# Mutating a minibinder against ribosomal protein S20p

The target is SSU ribosomal protein S20p, from a hydrothermal vent metagenome.

Target sequence: MANHRSAIKRHAQSEKKKQRNKACKSELKTATKKVNDATASGNNEEAAKNLSAVTILLDKAVTKNVLHRNNASRRISRLTRSVNTIAAK

Starting binder: SGERERRRAIRAQIRRLRARIRELQREQRYHERMDRIVERRGQRAKRRAGADPGLLLRAAEILQIADEHEVAAYDILSEIAELREEIRELQAAL

Predicted structure:
Amino acid sequence: MANHRSAIKRHAQSEKKKQRNKACKSELKTATKKVNDATASGNNEEAAKNLSAVTILLDKAVTKNVLHRNNASRRISRLTRSVNTIAAK
Amino acid sequence: SGERERRRAIRAQIRRLRARIRELQREQRYHERMDRIVERRGQRAKRRAGADPGLLLRAAEILQIADEHEVAAYDILSEIAELREEIRELQAAL
Repeated sequence: MANHRSAIKRHAQSEKKKQRNKACKSELKTATKKVNDATASGNNEEAAKNLSAVTILLDKAVTKNVLHRNNASRRISRLTRSVNTIAAK
Repeated sequence: SGERERRRAIRAQIRRLRARIRELQREQRYHERMDRIVERRGQRAKRRAGADPGLLLRAAEILQIADEHEVAAYDILSEIAELREEIRELQAAL
């Protein structure tokens, strides 16, 4: 009885965590797209602003255990290089 | 008999959780494979793009798909860890 009730509670909390993580991942996807779109259009000021915003979101996602730090660092590095390439032109 | 039924139910649940872990491990390996394949494709697209902004955007979109596979594999790893902990709790109840 107690093990069954504990299993039900554990499952419900796991599903709630998955929903929060899904919202975080969706936000990251949107923020990343904003960087890539600004970079592709050559809008250096907007690209830099959006890069700063997504970097904050990626760091938060690591703190929330949504992403591994290696994943976030790789994404930050790729986006930073893309923005810097356009800025140098 | 009540105790025997309880232990039988616990062992059956452990077997179900282990089967689910094996399914998740197959899905994890799929995502890890796709991460490598799509990453290679995205890096190739990036090299071919040179300085062309449209082609660079397409390469970035491909690399984002690779990132999504890596995150999915990470999520599956977290699920497996939770299931293993649940198995440990059930084993302690035997």

All structures and binding effects here are computed rather than measured, and may be mistaken.

## Asp67→Trp, Tyr74→Phe and Glu89→Met

What happens when three side chains on the binder's second helix become more hydrophobic?

Prediction: The candidate is a far poorer predicted binder, and the starting design remains the incumbent. Originally, Asp67 forms salt bridges with target Arg74, Arg75 and Arg78, Tyr74 rests against the target's Val66–His68 loop, and Glu89 pairs with target Arg10. The mutant cannot be placed reliably. Losing those charge pairs is a plausible cause, but no single mutation can be blamed.

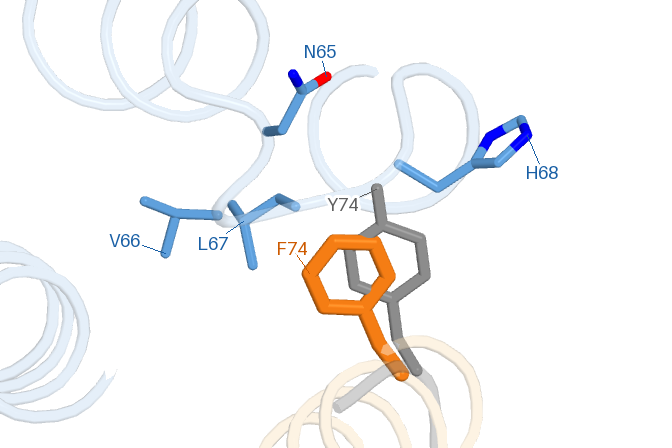
Tyr74→Phe overlaid on the earlier pose beside target Asn65 to His68, with the old side chain gray, the new orange and target residues blue. Throughout, dashed lines are the polar contacts of just the one model drawn; the text follows the consensus of the predictions, so the two can differ.

## Lys46→Glu

What does reversing a charge on the binder's first helix do?

Prediction: Predicted affinity is much higher, and this becomes the incumbent. Lys46 holds a positive charge near target Arg81, whereas Glu46 forms a salt bridge with it. Turning repulsion into attraction probably explains the gain. Elsewhere, binder Leu56 meets target Ile86, while binder Glu39 loses its bridge to target Arg78.

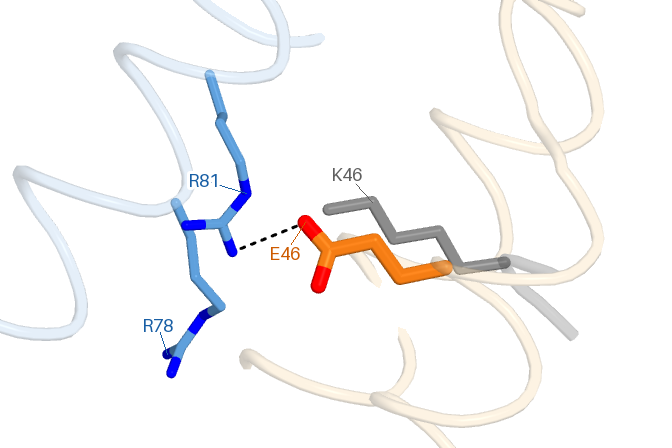
Lys46→Glu with target Arg78 and Arg81.

## Leu63→Tyr

How does an aromatic ring fare at this second-helix position?

Prediction: It is predicted to improve binding, and is carried forward. Both side chains lie against target Arg78, but a flat ring may suit arginine's planar end better. Binder Asp35 and Glu39 also gain salt bridges to target Arg74 and Arg78 respectively, although binder Glu68 and Val71 lose contacts.

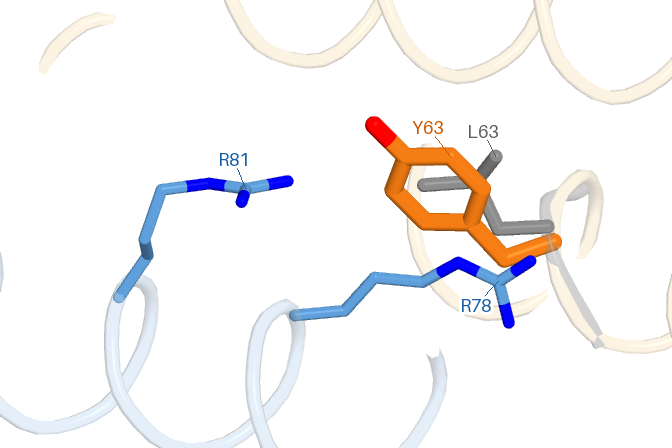
Leu63→Tyr with target Arg78 and Arg81.

## Gln13→Glu

Does another acid on the first helix matter?

Prediction: Predicted affinity is about the same, so the incumbent stays. Neither side chain makes lasting contact with the target, which suggests that added negative charge needs a partner to be useful.

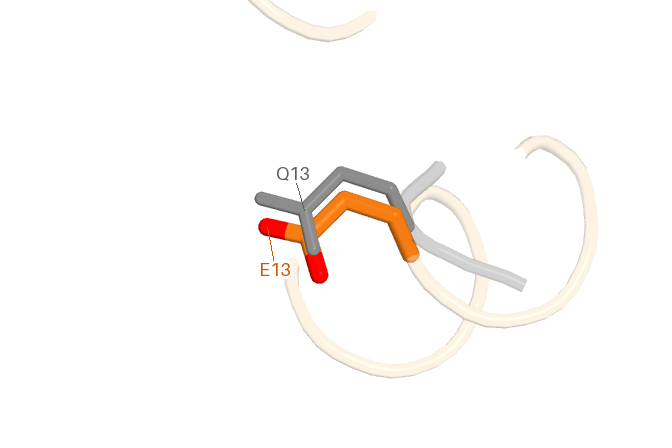
Gln13→Glu, with no target residue near enough to draw.

## Ala51→Phe, Pro53→Phe and Glu89→Tyr

What about aromatic rings in the binder's loop and toward both ends of its second helix?

Prediction: This candidate is predicted to bind more weakly, and is set aside. Phe51 leans on target Thr85, which alanine only grazes, and Phe53 adds target Gly42 to proline's contacts. Tyr89 touches target Arg10 but gives up the salt bridge, and binder Leu56 leaves target Ile86. The added contacts apparently fail to repay the losses, though the three effects cannot be separated.

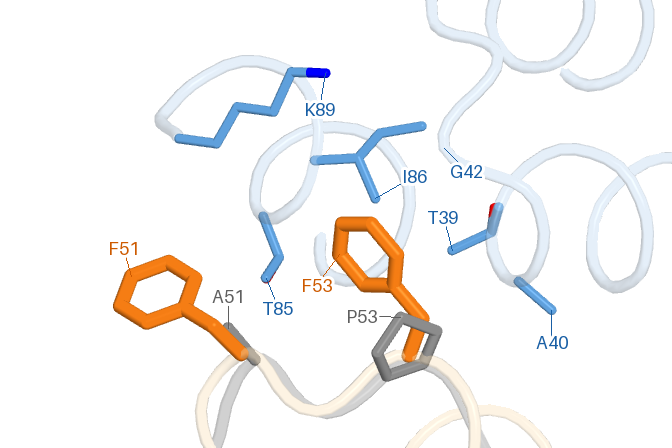
Pro53→Phe and Ala51→Phe with target Ala40, Gly42, Thr85 and Ile86.

## Pro53→Ile

Can isoleucine stand in for proline at the start of the second helix?

Prediction: The swap is computed to be unfavorable, so Pro53 stays. Both residues touch target Ala40 and Ile86, leaving the result unexplained by contacts. Proline's rigid backbone may help shape the beginning of the helix.

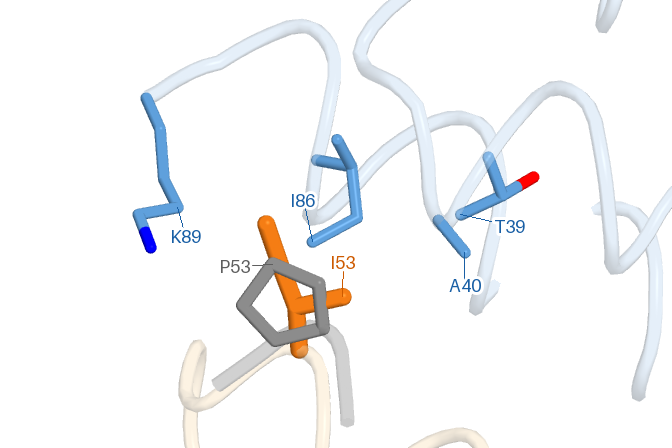
Pro53→Ile with target Ala40 and Ile86.

## Ala60→Met

What does a longer side chain do at this second-helix site?

Prediction: Predicted binding is essentially unchanged, and alanine stays. Ala60 only brushes target Asn36, while Met60 settles against it and target Ser82. Nearby binder residues gain contacts too, but binder Asp35 loses its bridge to target Arg74, perhaps offsetting them.

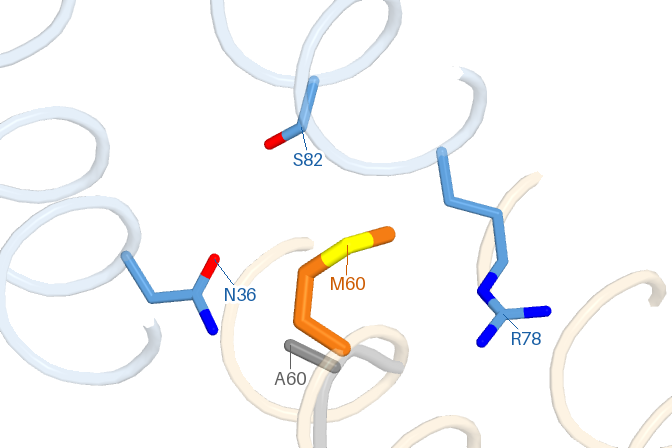
Ala60→Met with target Asn36, Arg78 and Ser82.

## Leu56→His

How does a polar ring compare with leucine early in the second helix?

Prediction: The two are predicted to bind about equally, and Leu56 is retained. Histidine keeps the contact with target Ile86, adds target Thr85 and hydrogen-bonds to target Ser82. That bond may only repay the cost of taking polar groups out of water.

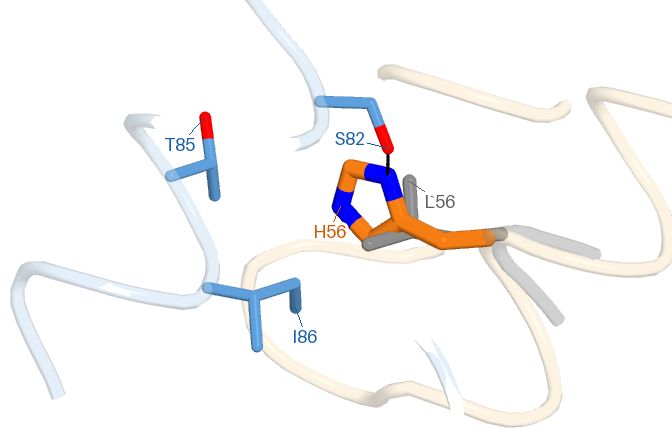
Leu56→His with target Ser82, Thr85 and Ile86.

## Glu82→Thr

What follows from removing an acid late in the second helix?

Prediction: The mutation is computed to be neutral, and is not kept. In the incumbent, Glu82 hardly reaches target Ser14, while Thr82 touches target Arg10 instead. There seems to be little to lose in this pose.

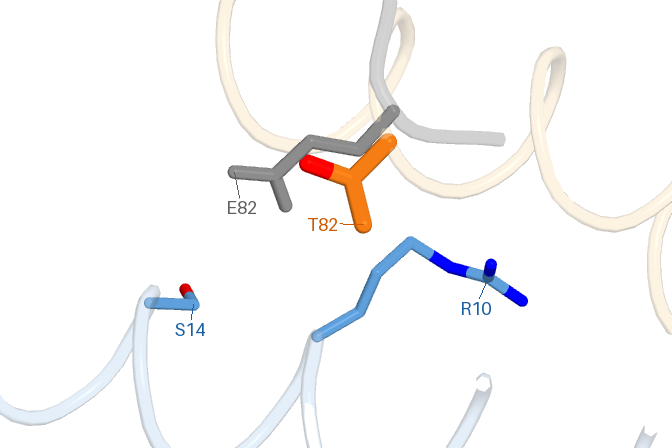
Glu82→Thr with target Arg10 and Ser14.

## Glu70→Ala, Val71→Asp and Ser78→Gln

What if an acid moves one position along the second helix and a serine becomes glutamine?

Prediction: The candidate is predicted to bind more tightly, and all three mutations enter the incumbent. Ala70 gives up glutamate's hydrogen bond to target Asn71 and salt bridge to target Arg74. Binder Asp71 keeps valine's contact with target Lys25, takes over the bond to target Asn71 and pairs with target Arg75. Where Ser78 skims target Lys17, Gln78 hydrogen-bonds to the backbone of target Asn65. The acid may be better placed at 71, but this candidate cannot establish that.

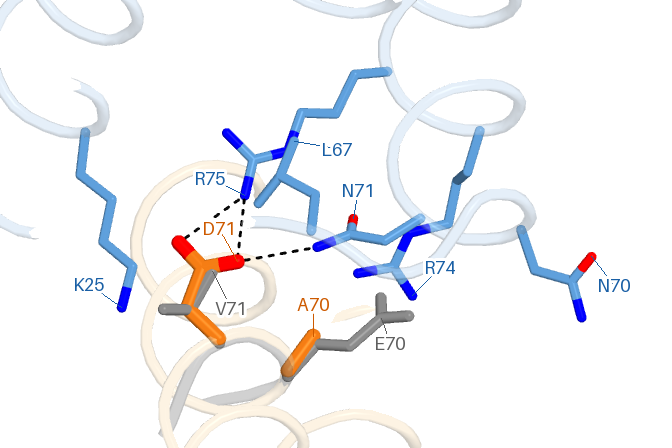
Val71→Asp and Glu70→Ala with target Lys25, Asn71, Arg74 and Arg75.

## Ala51→Val, Ala60→His and Asp75→Val

How does enlarging two alanines combine with removing a second-helix acid?

Prediction: Predicted affinity hardly moves, and the incumbent stands. Both alanines make only glancing contacts. In the loop, Val51 now meets target Lys89, while His60 lies against target Asn36, Arg78 and Leu79 and hydrogen-bonds to target Ser82. Val75 forfeits the salt bridge to target Lys25, so gains and losses may cancel.

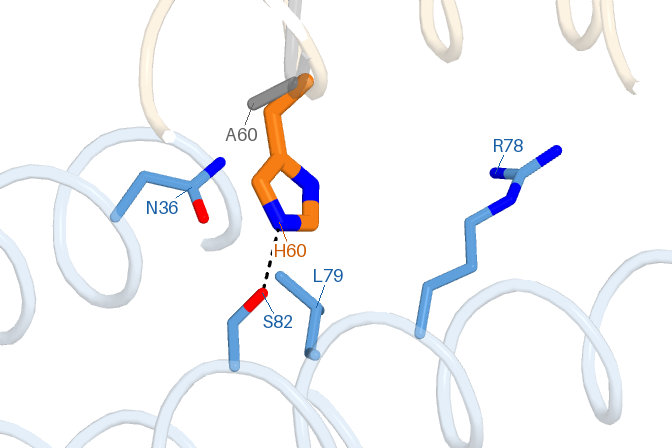
Ala60→His with target Asn36, Arg78, Leu79 and Ser82.

## Leu57→Gln

Does it matter whether this second-helix contact is hydrophobic or polar?

Prediction: The candidate is a comparable predicted binder, and leucine stays. Leu57 covers target Asn36 and Ala40. Glutamine keeps the former and exchanges the latter for a hydrogen bond to target Asp37, apparently an even trade.

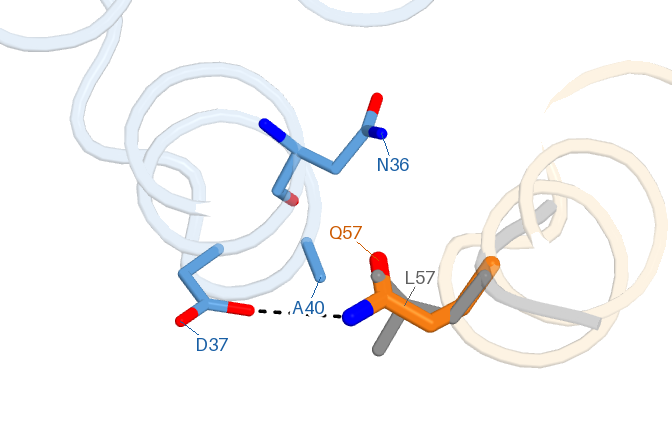
Leu57→Gln with target Asn36, Asp37 and Ala40.

## Leu57→Gln, Ala66→Ser and Gln78→Asn

What if that glutamine comes with two more second-helix mutations?

Prediction: Together they are computed to be neutral, and none is adopted. Gln57 again bonds to target Asp37, and Ser66 turns alanine's faint contact with target Arg74 into a hydrogen bond. The shorter Asn78 loses the backbone bond to target Asn65. Such surface bonds compete with water, which may limit their worth.

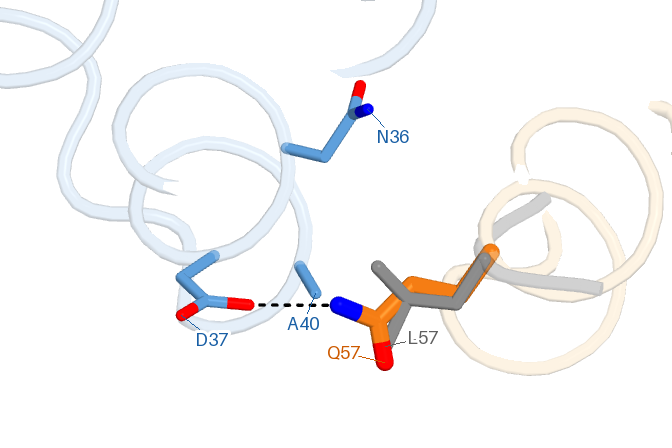
Leu57→Gln beside target Asn36, Asp37 and Ala40.

## Tyr63→Asp

How does an acid compare with the ring at binder position 63?

Prediction: Predicted affinity is similar, so Tyr63 remains. Aspartate still lies against target Arg78 and adds a salt bridge to it. A ring and a negative charge appear to be alternative ways of engaging this arginine.

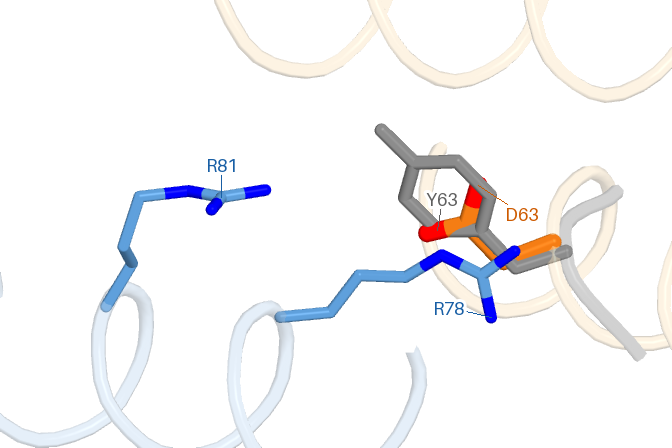
Tyr63→Asp with target Arg78 and Arg81.

## Gln78→Ser

What happens when binder position 78 returns to serine?

Prediction: Predicted binding holds steady, and the incumbent keeps Gln78. Serine drops the backbone bond to target Asn65 and merely grazes target Lys17. The earlier triple mutation therefore probably owes its gain to Glu70→Ala, Val71→Asp or both.

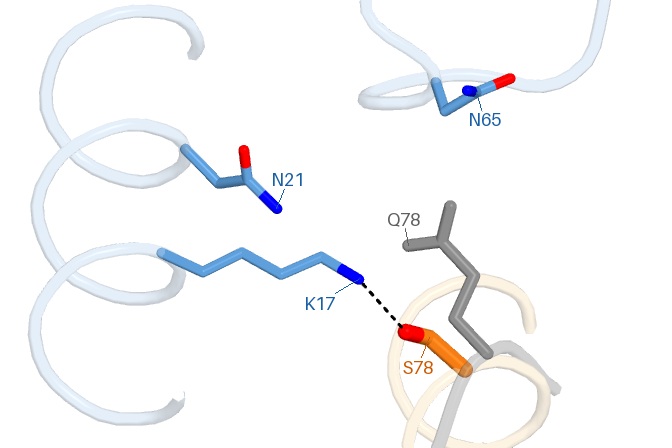
Gln78→Ser with target Lys17, Asn21 and Asn65.

## Ala51→Gly, Gln64→Arg and Asp67→Arg

What do a loop glycine and two second-helix arginines do?

Prediction: They are predicted to impair binding severely, and are discarded. The binder shifts on the target. Arg67 touches target Thr32 in place of aspartate's bridges to target Arg74, Arg75 and Arg78. Arg64 loses glutamine's contact with target Lys29, and Gly51 has no stable partner. Repulsion from the arginine cluster is a likely cause, although position 67 is not changed alone.

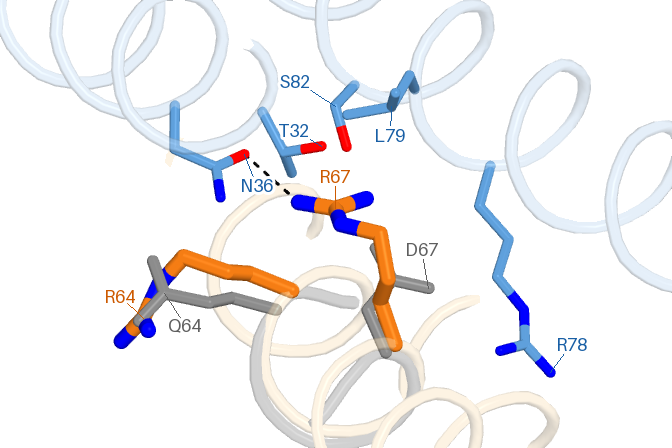
Asp67→Arg and Gln64→Arg, with the old binder overlaid on the new pose, near target Thr32, Asn36 and Arg78.

## Glu68→Gly

What comes of removing this second-helix side chain entirely?

Prediction: Predicted affinity stays level, and the incumbent is unchanged. Glu68 by now only skirts target Lys29, and glycine makes no persistent contact, so the side chain seems to contribute little.

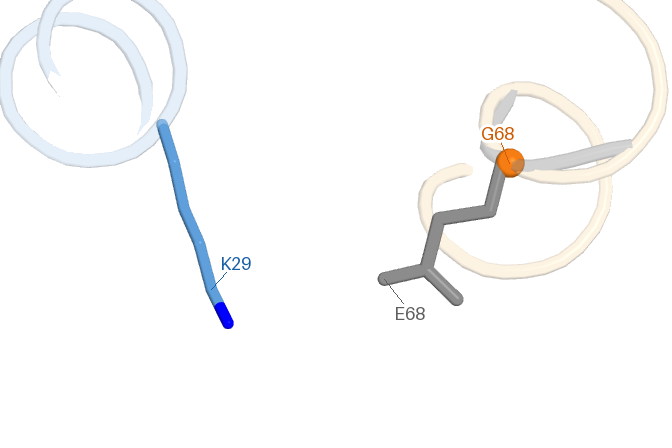
Glu68→Gly with target Lys29.

## The resulting design

The best design carries Lys46→Glu, Leu63→Tyr, Glu70→Ala, Val71→Asp and Ser78→Gln. It is a far better predicted binder than the start, with a confidently modelled interface.

Final sequence: SGERERRRAIRAQIRRLRARIRELQREQRYHERMDRIVERRGQRAERRAGADPGLLLRAAEIYQIADEHADAAYDILQEIAELREEIRELQAAL

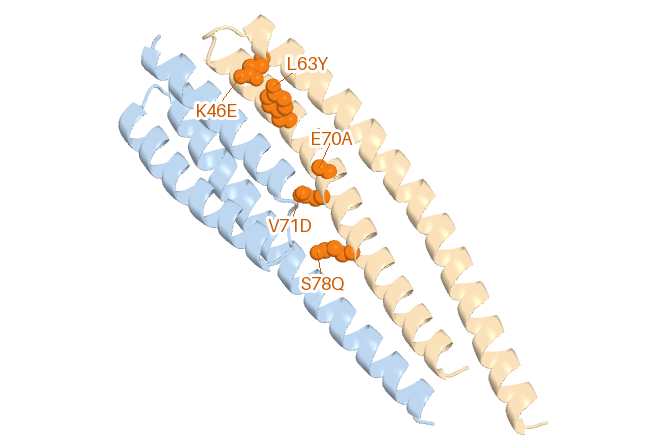
The final complex, with the target pale blue, the binder pale orange and side chains that differ from the start as orange spheres.

## What this target wants from a binder

Above all, the predictions favor acids placed against the target's arginines. The clearest case is binder Glu46 opposite target Arg81. Binder Asp67 engages target Arg74, Arg75 and Arg78, a cluster also served by binder Asp35, Glu39 and Asp71. Further along, binder Asp75, Glu82 and Glu86 pair with target Lys25, Lys17 and Arg10 in the final model, though none is shown to be essential.

Around those charges, the predictions favor tyrosine or aspartate at binder position 63 and proline at 53. Binder Tyr74 covers the target's Asn65–His68 loop, but is never tested alone. Binder Leu56 and Leu57 supply hydrophobic contacts, yet tolerate polar replacements that form hydrogen bonds.

The predictions argue against positive charge facing the arginines, and against replacing Asp67, which both of the largest losses do alongside other mutations. Extra bulk at binder position 60, additional surface hydrogen bonds and an acid away from the interface bring no clear gain in predicted affinity.